The surface this binder covers on the bacteriophage SPP1 head-tail adaptor, here from an uncultured Caudovirales phage, has two parts: strands bearing small polar and aliphatic side chains, and loops that mix hydrophobic residues with positive charges. The binder is a helical miniprotein of 77 residues. However plausible they look, the structures and binding effects described here are computed predictions, not measurements.

Target: MAGCGFWREVFTVQTSTQTVDALGQADLSWLTVGTVRGMIKPTQREVVDDLGVSIRTDLDIETAWSPIINARSRLILDGTTYNVSSVVDPDSGRKKRLRVIATEVTQ

Starting binder: PSYYEVVSKLFEIVIDRGDKELLQQFAAAAQAAFELDDEEFREELEEALAEFEKTGDIKKAIEKLMKIIERYLAKNS

Folding the sequences together gives this model.
């Protein structure tokens, strides 16, 4: 029963779709495809530009294993959006959990 | 290949089609099949991906995927 007591949050999972309108322009839209339980780990990584200015903070999110989370996903929790950059099964494909690296979207 | 890898690759194909209804149906079917530990659904997805990787025929892959999804949604309705 690994991680069940630590995954207190329920994330909405969205994925991007791209369509081309009548003018040939690409439209990006987000579609809700499900939910997943997880937690934001306390470890954060600051990403900086060439001048040393912080441009984003990458978050380590641990979730229950889910077939619907991938690198095109974003996660929503309490109105905050987390853009997924990578998804890895850290237990060698044993389907226990996923490690999700994401960036919080600020408006 | 793992079930996660299979689903992720097929998910990308569906996303690239831009068919929002199919995408939501696939996500729902994949989630439900995983929660039910449905081996038959998993095997059919693996076969669909293997066929796509062999032929590269996106249209056939989508048609096969739609049949698999429809069958499992009807079976579990």
């Amino acid at each position: 029963m690994a991680g069940c007591g630590f995954w207190r949050e329920v994330f909405t999972v969205q994925t991007s779709t791209q369509t081309v309108d009548a003018l040939g322009q690409a439209d990006l839209s987000w579609l809700t495809v499900g939910t997943v339980r997880g937690m934001i780990k306390p470890t954060q990584r600051e990403v900086v530009d060439d001048l040393g200015v912080s441009i984003r903070t990458d978050l380590d999110i641990e979730t229950a294993w889910s077939p619907i989370i991938n690198a095109r996903s974003r996660l929503i929790l309490d109105g905050t959006t987390y853009n997924v950059s990578s998804v890895v099964d850290p237990d060698s494909g044993r389907k226990k959990r996923l490690r999700v690296i994401a960036t919080e979207v600020t408006q | 290949p793992s079930y996660y890898e299979v689903v992720s690759k097929l998910f990308e194909i569906v996303i690239d089609r831009g068919d929002k209804e199919l995408l939501q149906q696939f996500a729902a079917a994949a989630q439900a099949a995983f929660e039910l530990d449905d081996e038959e659904f998993r095997e059919e997805l693996e076969e669909a991906l293997a066929e796509f990787e062999k032929t590269g025929d996106i249209k056939k892959a989508i048609e096969k995927l739609m049949k698999i999804i429809e069958r499992y949604l009807a079976k579990n309705s």

## Mutant 1: V7I, Q24A, Q31E

Q: Binder Val7 rests on target Pro67, Gln24 touches target Leu31 and hydrogen-bonds to the Thr32 backbone, and Gln31 bonds to target Ser66. What do V7I, Q24A and Q31E do?

A: They are predicted to impair binding, so the start remains the running best. No reliable pose emerges, though losing two amides may cost hydrogen bonds.

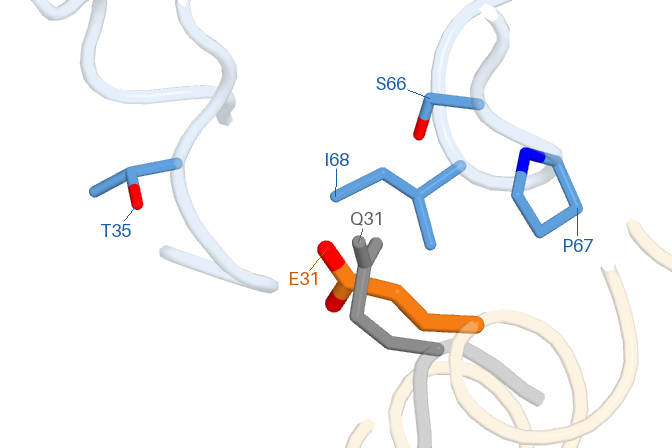
Q31E near target Thr35, Ser66, Pro67 and Ile68, with the old side chain gray, the new one orange and target residues blue. In every panel, a dashed line is a polar contact in that particular model; some don't hold up in repeat predictions, and the text doesn't count them.

## Mutant 2: A27W, F34K

Q: On binder helix 2, Ala27 meets target Val33, while Phe34 lies against target Trp65 and Pro67. How do A27W and F34K fare?

A: The pair is predicted to be deleterious and is dropped. The binder's placement is uncertain; tryptophan may be too bulky, or lysine may suit the hydrophobic patch poorly.

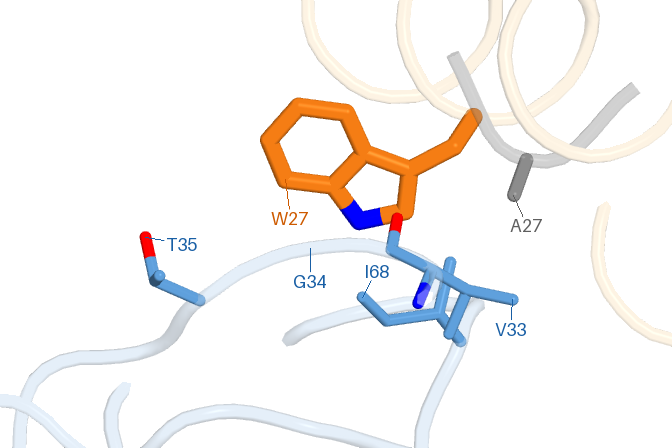
A27W beside target Val33, Gly34, Thr35 and Ile68.

## Mutant 3: V7I, D16N, Q31A

Q: Binder Asp16 forms a salt bridge with target Arg72, while Val7 and Gln31 contact target Pro67 and Ser66. What about V7I, D16N and Q31A?

A: Binding is predicted to be impaired, and the start stands. No dependable pose shows why, but asparagine lacks the bridge's charge and alanine's side chain cannot hydrogen-bond.

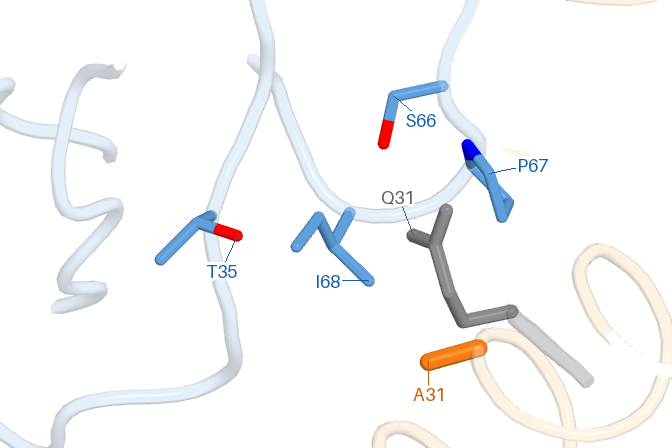
Q31A with target Thr35, Ser66, Pro67 and Ile68.

## Mutant 4: Y3R, E12A

Q: Binder Tyr3 leans on target Trp65, and Glu12 lies against target Arg72 in a salt bridge. What follows from Y3R and E12A?

A: The predicted effect is deleterious, so neither is kept. The complex is not modelled with confidence, and losing either the ring or the charge pair could be responsible.

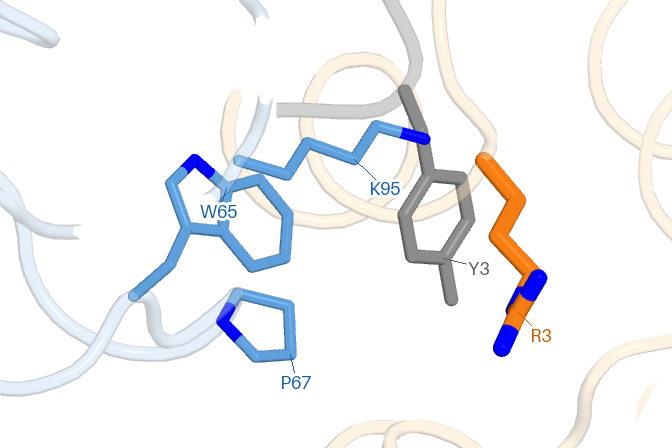
Y3R, laid onto the earlier design's pose, near target Trp65, Pro67 and Lys95.

## Mutant 5: V7L

Q: Val7, on binder helix 1, sits against target Pro67. What does V7L do?

A: It is predicted to improve binding and becomes the running best. Leu7 only grazes the proline, and binder Tyr3 loses its contact with target Trp65, so the contacts do not explain the gain. Leucine's greater preference for helices may contribute.

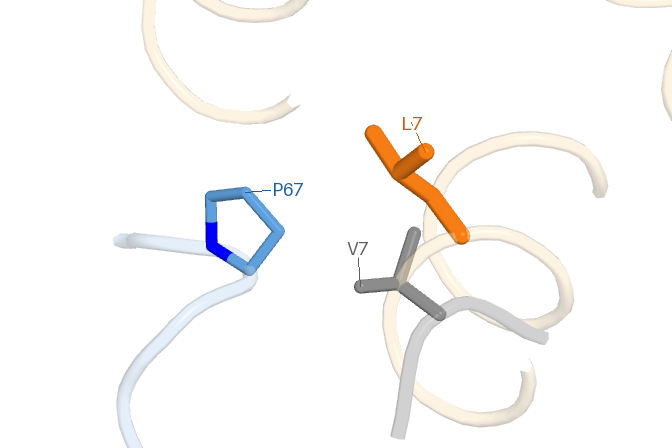
V7L next to target Pro67.

## Mutant 6: F11Y, Q31N, F34V

Q: In the running best, Phe11 touches target Val33 and Ile68, Gln31 bonds to the target's Thr35 backbone, and Phe34 covers target Trp65 and Pro67. How do F11Y, Q31N and F34V fare?

A: Together they are predicted to be beneficial, and all carry forward. Tyr11 keeps target Ile68, and Val34 keeps both partners. Asn31 retains the backbone bond, adds one to target Ser66 and touches Ile68, while binder Leu23 and Ala30 lose target Thr15 and Pro67. Shorter side chains may seat helix 2 better, though no single mutation can be credited.

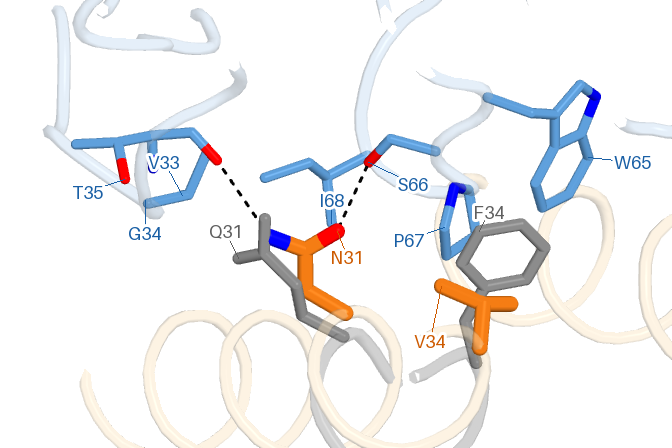
Q31N and F34V among target Val33, Thr35, Trp65, Ser66, Pro67 and Ile68.

## Mutant 7: V34Y

Q: Binder Val34 now contacts target Trp65 and Pro67. What does V34Y do?

A: It is predicted to impair binding severely, so valine stays. Tyr34 keeps both contacts and even hydrogen-bonds to the target's Lys95 backbone. The contacts do not account for the loss, but a large ring may fit less comfortably here.

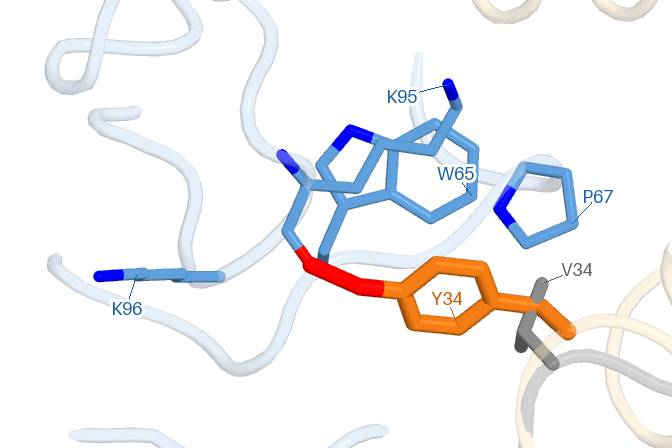
V34Y with target Trp65, Pro67, Lys95 and Lys96.

## Mutant 8: D16Y, Q24M, A28L

Q: Binder Asp16 pairs with target Arg72, Gln24 engages target Leu31 and the Thr32 backbone, and Ala28 brushes target Val33. What comes of D16Y, Q24M and A28L?

A: This set is predicted to be strongly deleterious and is discarded. No trustworthy pose results; giving up a salt bridge and a hydrogen bond for greasier side chains is a plausible cause.

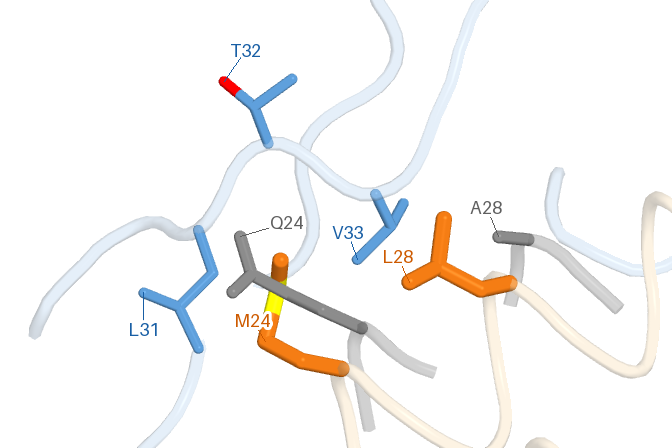
Q24M and A28L beside target Leu31, Thr32 and Val33.

## Mutant 9: Y4L, V14T

Q: On binder helix 1, Tyr4 lies against target Trp65 and Lys95, while Val14 has no lasting target contact. What about Y4L and V14T?

A: They are predicted to improve binding, giving a new running best. Leu4 keeps both partners, Thr14 stays off the target, and binder Ser8 now reaches target Pro67. The smaller leucine may let the helix settle closer, although this mutant cannot separate the two mutations.

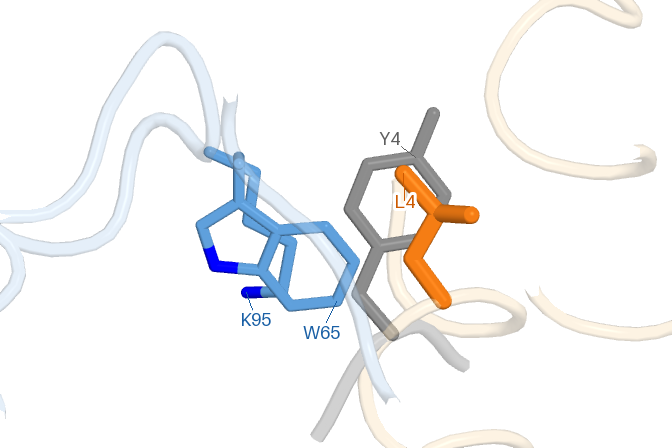
Y4L against target Trp65 and Lys95.

## Mutant 10: E12H, I15Y, V34L

Q: Binder Glu12 skims target Asn70 and Arg72, Ile15 rests on target Thr15 and Arg72, and Val34 meets target Trp65 and Pro67. What do E12H, I15Y and V34L do?

A: A large impairment of binding is predicted, and none is retained. The binder cannot be placed reliably, so crowding at its position 15 or 34 is only a guess.

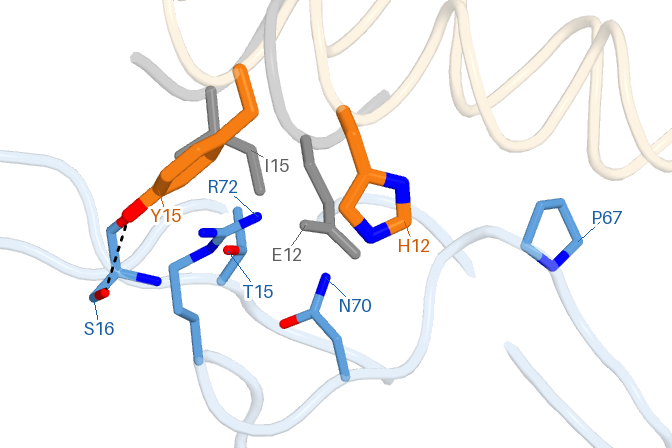
I15Y and E12H near target Thr15, Ser16, Pro67, Asn70 and Arg72.

## Mutant 11: Q25R, E35V, I58L

Q: On binder helix 2, Glu35 just reaches target Met1. Gln25 on that helix and Ile58 on helix 4 make no persistent target contact. How do Q25R, E35V and I58L fare?

A: The trio is predicted to be beneficial and joins the running best. None of the new residues consistently touches the target, leaving the gain unexplained by contacts. An effect on the binder's own fold is possible.

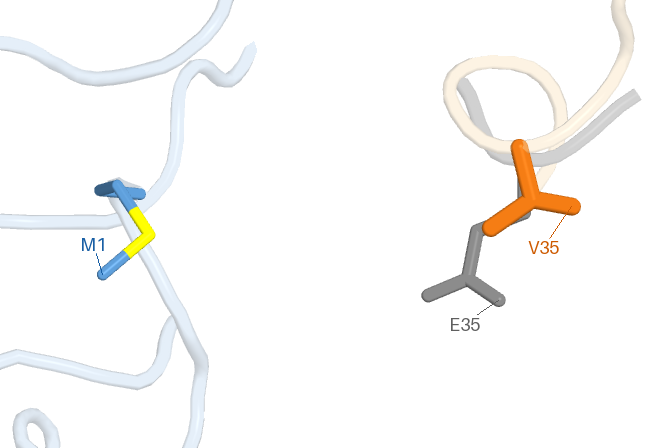
E35V near target Met1.

## Mutant 12: L4Y, V6I, K20E

Q: Binder Leu4 touches target Trp65 and Lys95, Val6 has no regular target partner, and Lys20 lies on target Leu31. What follows from L4Y, V6I and K20E?

A: They are predicted to impair binding and are left behind. Tyr4 and Glu20 keep the old contacts, Ile6 makes none, and Glu20 adds a hydrogen bond to target Thr17. Binder Leu7 replaces Ser8 against target Pro67, suggesting that helix 1 shifts.

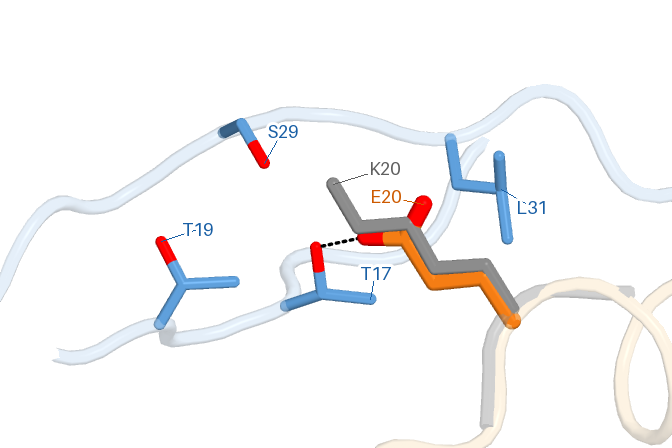
K20E with target Thr17, Thr19, Ser29 and Leu31.

## Mutant 13: L4Y

Q: With binder Leu4 against target Trp65 and Lys95, what does L4Y do alone?

A: The reversion is predicted to be deleterious, so leucine remains. Tyrosine touches the same two residues, which suggests that leucine's shape suits them better. This supports a role for Y4L in mutant 9.

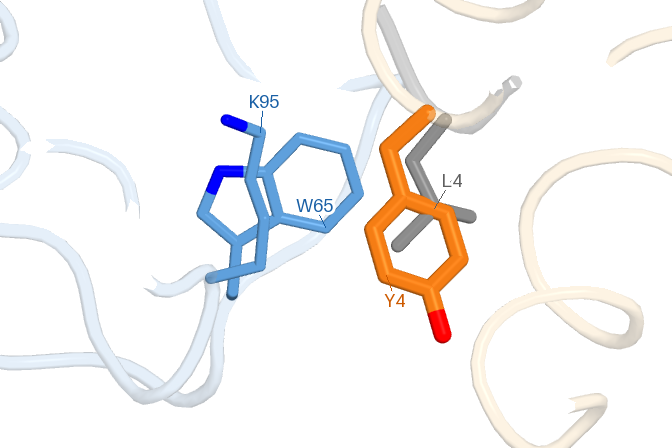
L4Y beside target Trp65 and Lys95.

## Mutant 14: D16E

Q: Binder Asp16 holds its salt bridge to target Arg72. What happens when D16E lengthens the side chain?

A: The mutation is predicted to be neutral and is not adopted. Glu16 makes only glancing contact with the arginine, and binder Ile15 loses touch with it. The exact bridge geometry may matter little while a negative charge stays nearby.

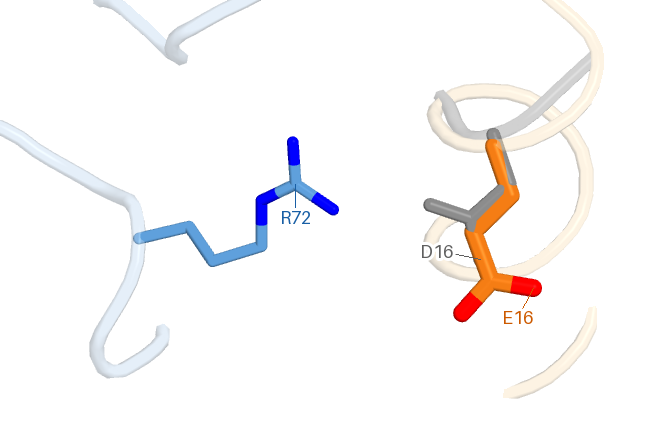
D16E next to target Arg72.

## Mutant 15: L4Y, F26Y

Q: Binder Leu4 contacts target Trp65 and Lys95, whereas Phe26, on helix 2, has no stable target contact. What about L4Y with F26Y?

A: Impaired binding is predicted, and the running best is unchanged. Tyr4 keeps the same partners and Tyr26 gains none. L4Y could be enough to explain this, given its effect alone.

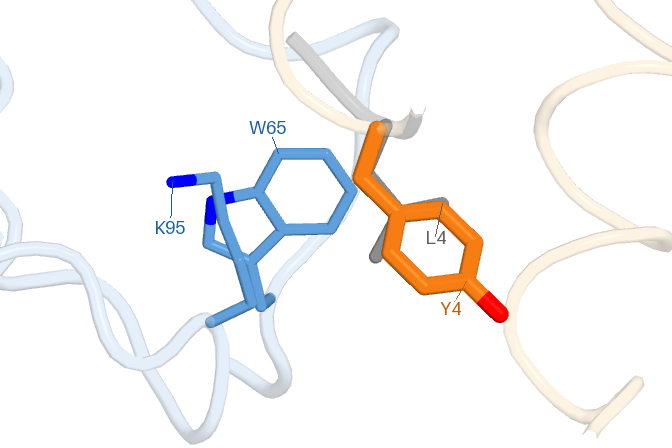
L4Y with target Trp65 and Lys95.

## Mutant 16: K20E, R42E, K54R

Q: Binder Lys20 rests on target Leu31, while Arg42 and Lys54 on helix 3 lack lasting target contacts. What do K20E, R42E and K54R do?

A: Their combined effect is predicted to be neutral, so they are not carried forward. Glu20 again touches target Leu31 and bonds to Thr17. That bond may simply replace one made with water.

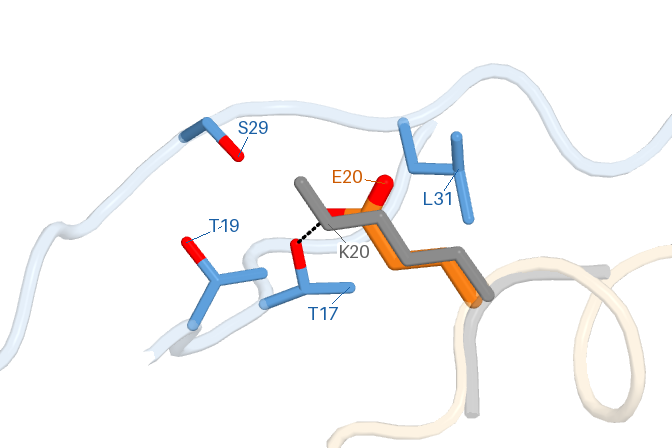
K20E among target Thr17, Thr19, Ser29 and Leu31.

## What this target wants

The overall best is mutant 11, which is predicted to bind far better than the start. It carries Y4L, V7L, F11Y, V14T, Q25R, Q31N, F34V, E35V and I58L, and its interface is modelled with confidence.

Final binder: PSYLEVLSKLYEITIDRGDKELLQRFAAAANAAVVLDDEEFREELEEALAEFEKTGDLKKAIEKLMKIIERYLAKNS

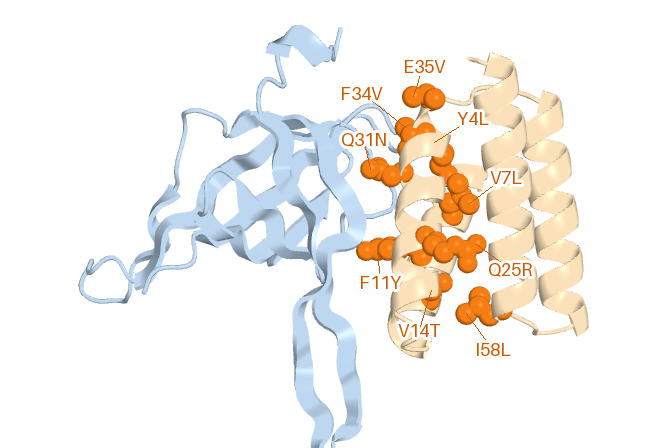
The whole final complex, with the target pale blue, the binder pale orange and side chains that differ from the start as orange spheres.

The predictions favor aliphatic side chains around target Trp65 and Pro67. Binder Leu4 and Val34 each outperform tyrosine in a single mutation, and Leu7 outperforms valine despite little direct contact. Further packing comes from binder Tyr11 on target Ile68, binder Ile15 on target Thr15 and Arg72, and binder Lys20, Leu23 and Ala27 along target Leu31 and Val33.

The favored design also places acids opposite the target's positive charges, with binder Glu5 facing Lys95 and binder Asp16 facing Arg72; glutamate is tolerated at 16. Amides supply the hydrogen bonds, from binder Gln24 to the target's Thr32 backbone and from binder Asn31 to target Ser66 and the Thr35 backbone.

The clearest thing to avoid is tyrosine at binder position 4 or 34. The predictions also disfavor mutants that remove the charge at 16, lose the amides at 24 or 31, or put large rings at 15 or 27, though those changes appear only in combinations. An extra modelled hydrogen bond does not by itself ensure better predicted binding.